Q: The target is a WXG100 family type VII secretion target from Actinomycetes.

Target sequence: MSGDMVGGSLPEMEALKKKLTEFQTQLSQLKTASSGVVTSTTWKGKYADDFRAAWGQCAKNISNIEADLTHASTAVEKNRQAIQTATGG

Starting binder: MDDEEADERFQEKLDEFAEELIKFLEKVASKKSFSKKDVIEYKKFLKEGIEELISPLENVIEEIKKE

Structure prediction before any mutation:
Amino acid sequence: MSGDMVGGSLPEMEALKKKLTEFQTQLSQLKTASSGVVTSTTWKGKYADDFRAAWGQCAKNISNIEADLTHASTAVEKNRQAIQTATGG
Amino acid sequence: MDDEEADERFQEKLDEFAEELIKFLEKVASKKSFSKKDVIEYKKFLKEGIEELISPLENVIEEIKKE
């Protein structure tokens, strides 16, 4: 058997980075589409206002996840580069 | 939990959340009025959905930082 197991670790890290970026993009698109639906409504009343505020908080939580995903994808790339350098890649 | 297992778990949660959220919002947008019970139910759905989505992501991020 070749040394593909070591090479497989580096390709797996590259795939993880790409997947994390893809997740961030999907969350951003979902957030934008969902916010569009909420802001397009003409609902009136106390309970409608309460829901819109709750959606605002949900959208902020999604944004925090997006930031975490971006941070994670950056960390994966740094680890991949460090391993590549250490193994003479 | 390894990277492949965490990736599959997060992708499943993201797909589920996205589908349920859009169906939920379209259902809400079709309503002509809201009751107090409606708002309580909707707020619970949003909170629980976000919590379910975040949980596997937190684990993945922590494992990445250890490496």

A: All structures and binding effects discussed here are inferred by computation, not measured.

Q: What does L to W at position 21, in the binder's first helix, do?

A: Predicted binding is essentially unchanged, so the starting binder remains the template, the best design so far. Tryptophan keeps leucine's contacts with target L30 and W55, reaches C58 and forms a hydrogen bond with S34, yet these additions bring no clear advantage.

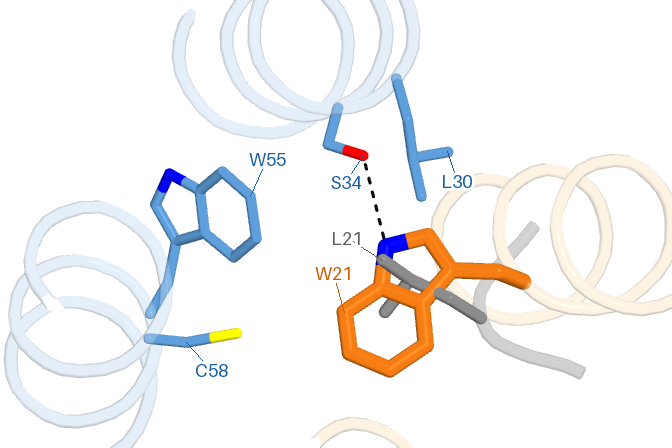
L to W at position 21, with the old side chain gray, the new one orange and target L30, S34, W55 and C58 blue. In every panel, a dashed line is a polar contact in that particular model; a bond that most other predictions lack is treated as absent in the text.

Q: And A to W at position 29, later in that helix?

A: This design is less likely to bind, by the model. Alanine only grazes target V37, T41 and W43. With tryptophan the binder cannot be placed reliably, so crowding is only a possible explanation.

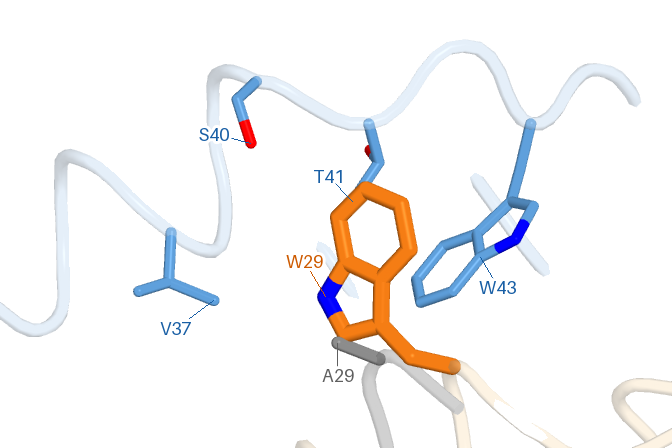
A to W at position 29, near target V37, S40, T41 and W43.

Q: What about Q to R at position 11, also in the first helix?

A: It is a predicted loss. Glutamine rests against target F23. Arginine gives up that contact and forms a salt bridge with target E22, but also brings its positive charge near K19, which may offset the attraction.

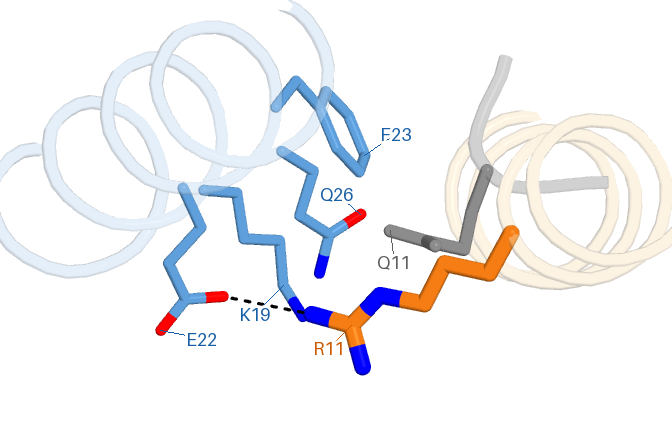
Q to R at position 11, with target K19, E22, F23 and Q26.

Q: How does L to Y at position 46, in the second helix, fare?

A: Predicted binding is sharply reduced. Leucine sits among target F51, W55 and C58, and the tyrosine design has no dependable modelled arrangement. This hydrophobic patch plausibly cannot accommodate a larger ring with a polar hydroxyl.

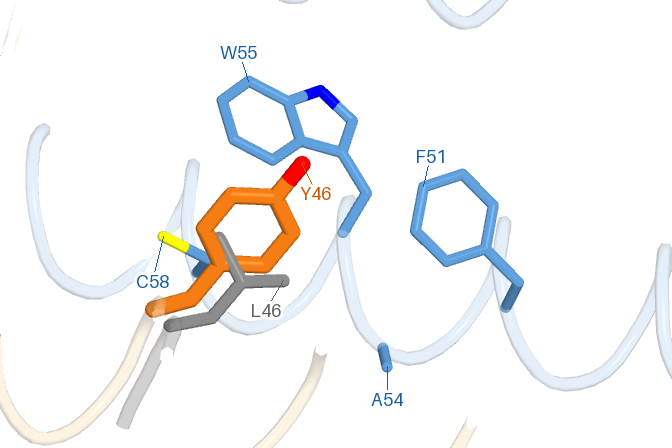
L to Y at position 46, among target F51, A54, W55 and C58.

Q: What happens with Q to M at position 11?

A: The substitution is expected to hurt. Methionine retains the contact with target F23 and adds E22 and Q26, so the contacts alone do not explain the loss.

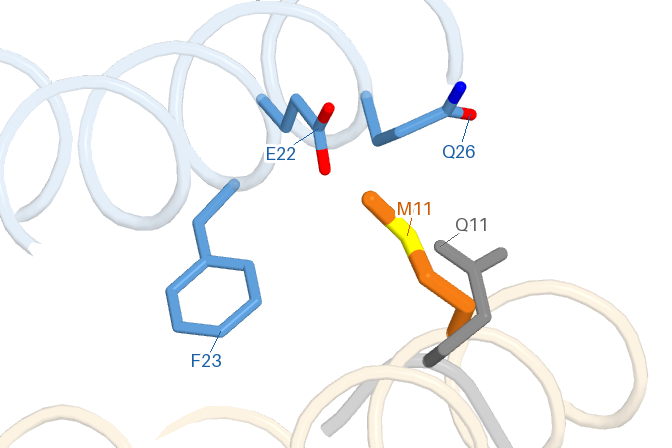
Q to M at position 11, with the old binder overlaid on the new pose beside target E22, F23 and Q26.

Q: And Q to E at position 11?

A: Predicted binding stays about level, and the template stands. Glutamate still lies against target F23 and forms a salt bridge with K19. The cost of shedding water from the charged groups may cancel their attraction.

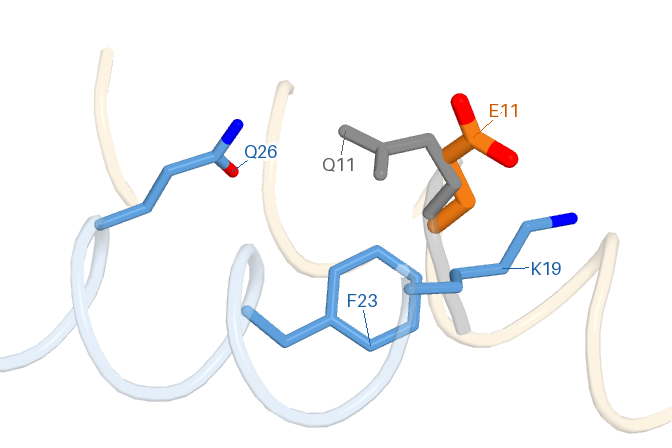
Q to E at position 11, with target K19, F23 and Q26.

Q: What comes of D to L at position 3, near the binder's N-terminus?

A: It is a predicted gain, and this design becomes the template. Aspartate touches only target L16, whereas leucine also reaches K19 and F23. A hydrophobic side chain probably suits this patch better, including the lysine's hydrocarbon stem. Elsewhere, binder L57 picks up target L27, and binder I64 meets target L20.

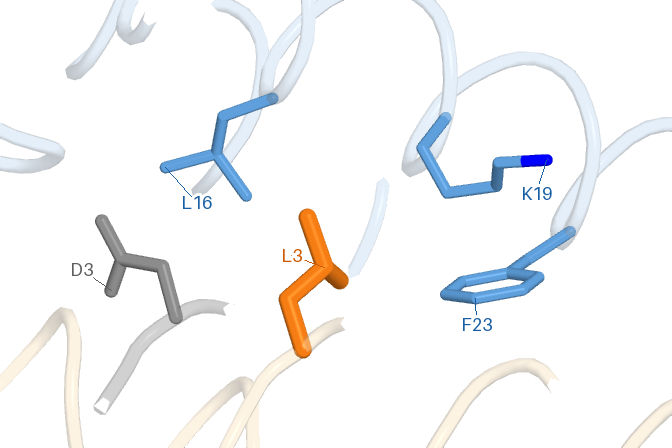
D to L at position 3, beside target L16, K19 and F23.

Q: On this template, what does Q to R at position 11 do?

A: It is again predicted to weaken binding. Glutamine here forms a hydrogen bond with target Q26. Arginine loses it and again approaches target K19, which is consistent with charge repulsion.

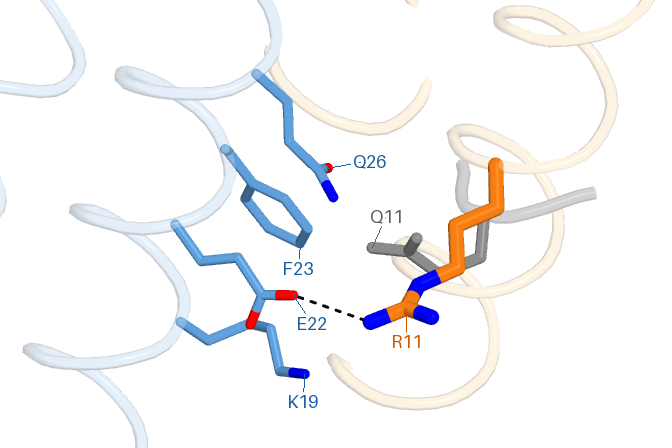
Q to R at position 11, near target K19, E22, F23 and Q26.

Q: What about S to Y at position 35, in the loop between the binder's helices?

A: Predicted binding is reduced. Both side chains merely brush target Y47, while binder L46 loses contact with target F51 and binder L57 with target L27. The ring may disturb the fit elsewhere without adding useful packing.

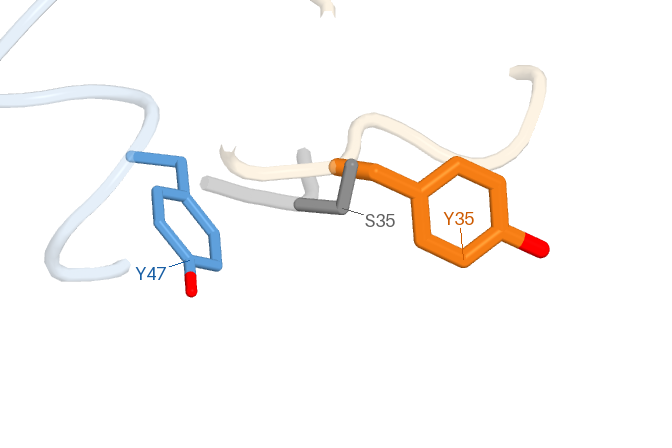
S to Y at position 35, beside target Y47.

Q: And A to V at position 29?

A: The model sees little difference, so alanine stays. It only skims target W43, and valine makes no lasting contact. Given the tryptophan result, this position seems to tolerate a small increase in size but not a large one.

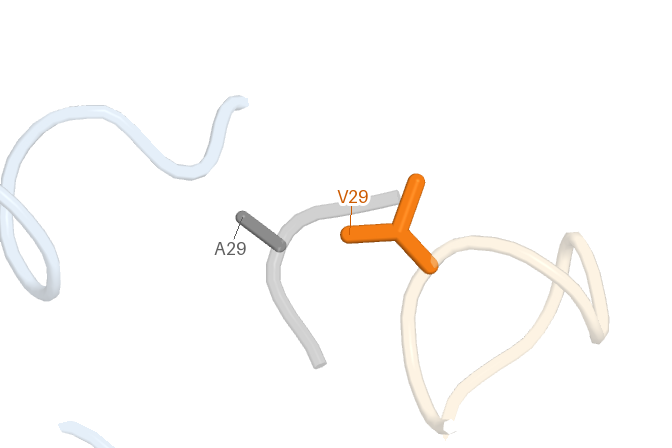
A to V at position 29, with the old binder overlaid on the new pose and no target residue near enough to show.

Q: How does Q to S at position 11 compare?

A: It is expected neither to help nor to hurt much, and is not kept. Serine loses the hydrogen bond to target Q26 and finds no stable partner, suggesting that bond is dispensable. Here the longer arginine and methionine fare worse, while glutamate and serine are tolerated.

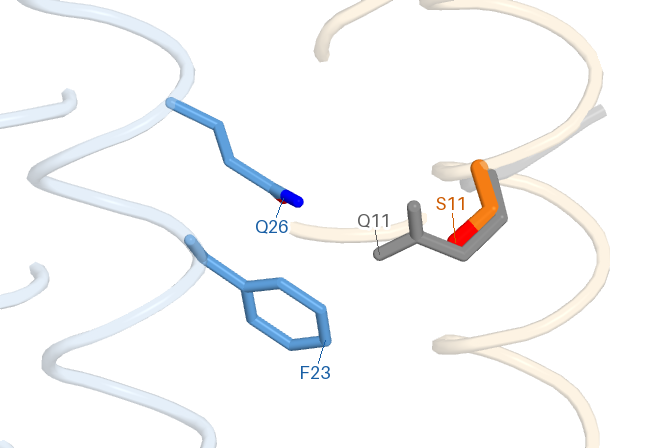
Q to S at position 11, with target F23 and Q26.

Q: What does Y to S at position 42, in the second helix, change?

A: Predicted binding hardly moves, and the template keeps tyrosine. Serine still touches target F51, so the aromatic ring appears unnecessary.

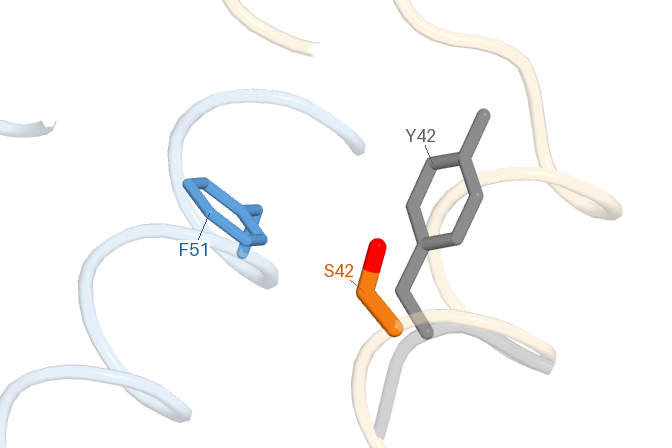
Y to S at position 42, next to target F51.

Q: And L to Y at position 57, further along that helix?

A: This design is about as likely to bind, by the model, so leucine stays. Leucine contacts target F23 and L27, while tyrosine keeps only F23. Other shifts may balance out: binder L14 gains target L27, for example, while binder L3 loses target K19 and F23.

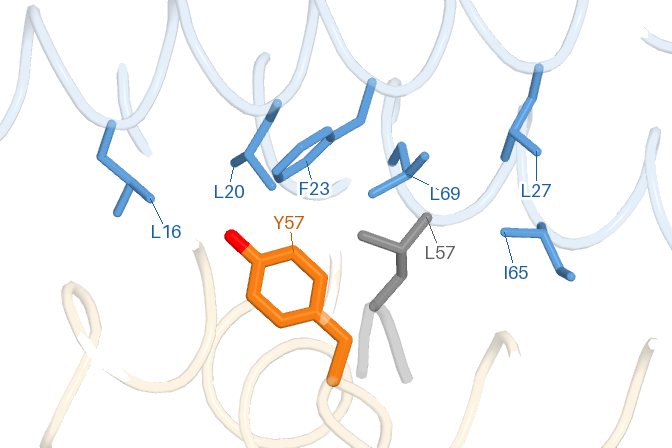
L to Y at position 57, among target L16, L20, F23, L27, I65 and L69.

Q: What about E to L at position 67, the binder's C-terminal residue?

A: Predicted binding is greatly improved, and this design becomes the template. Glutamate lies against target V6, and leucine against G7. Binder F10 gains target L69, and binder Q11 and L14 gain target F23, although binder L3 and D7 lose contacts. Removing a negative charge may help the binder settle, but the contacts do not readily explain so large an effect.

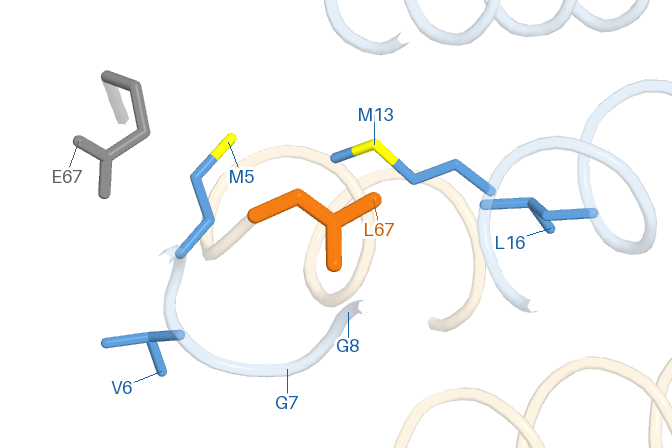
E to L at position 67, with the old binder overlaid on the new pose near target M5, V6, G7, G8, M13 and L16.

Q: How does D to L at position 7, in the first helix, fare?

A: It is predicted to strengthen binding and joins the template. Aspartate has only glancing contact with target L16, K19 and F23, whereas leucine nestles against L16 and F23. As at position 3, a nonpolar side chain probably matches this surface better than a carboxylate.

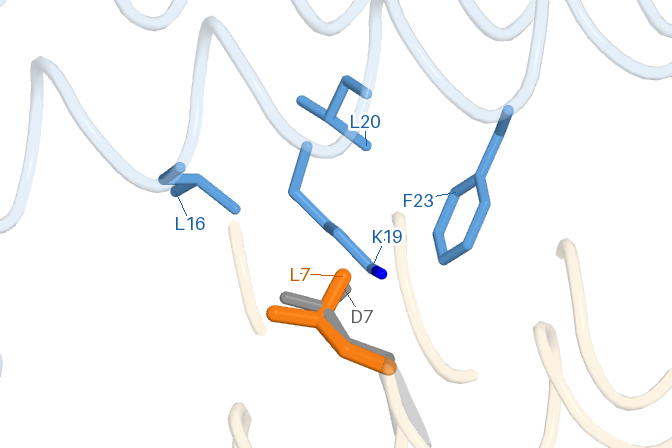
D to L at position 7, facing target L16, K19, L20 and F23.

Q: And L to R at position 67?

A: Predicted binding is roughly unchanged, so leucine is retained. In this template leucine only grazes target G7 and L16, and arginine just brushes V6. The earlier gain may therefore owe more to removing glutamate than to adding leucine.

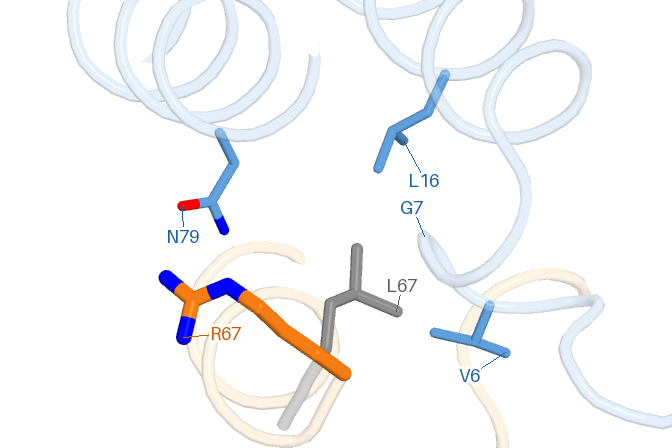
L to R at position 67, near target V6, G7, L16 and N79.

Q: Which design comes out best overall?

A: The one combining D to L at position 3, D to L at position 7 and E to L at position 67. Its predicted binding is far better than the starting binder's, and its interface is modelled with confidence.

Its sequence: MDLEEALERFQEKLDEFAEELIKFLEKVASKKSFSKKDVIEYKKFLKEGIEELISPLENVIEEIKKL

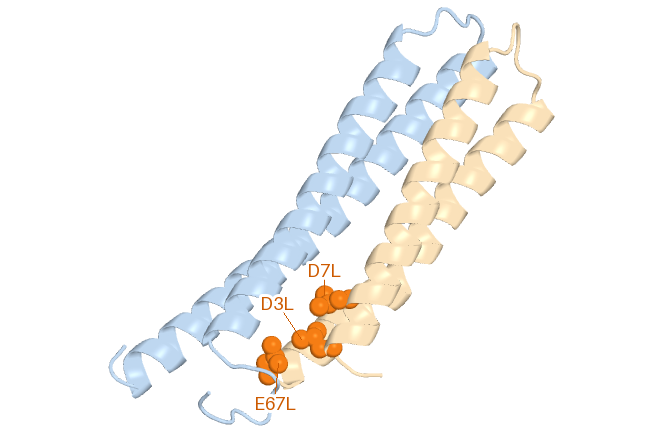
The whole final complex, with the target pale blue, the binder pale orange and the substituted side chains at positions 3, 7 and 67 as orange spheres.

Q: What does this target want from a binder?

A: The predictions favor a long hydrophobic face spanning both helices. Binder L3, L7, F10 and L14 cover the patch around target L16 and F23, while binder F17, L21 and L25 continue across target L30, V38 and W55. Binder F34 and L46 meet the aromatic cluster around target F51, and binder I50, L53, I54, L57 and I64 follow the target from C58 to V76. Binder K43 adds a salt bridge with target D50. Most of these roles rest on the modelled structure alone.

Among the substitutions, the predictions favor leucine over aspartate at binder positions 3 and 7, leucine at 46, and leucine or arginine rather than glutamate at 67. They disfavor tyrosine at 46 above all, along with tryptophan at 29, tyrosine at 35, and arginine or methionine at 11.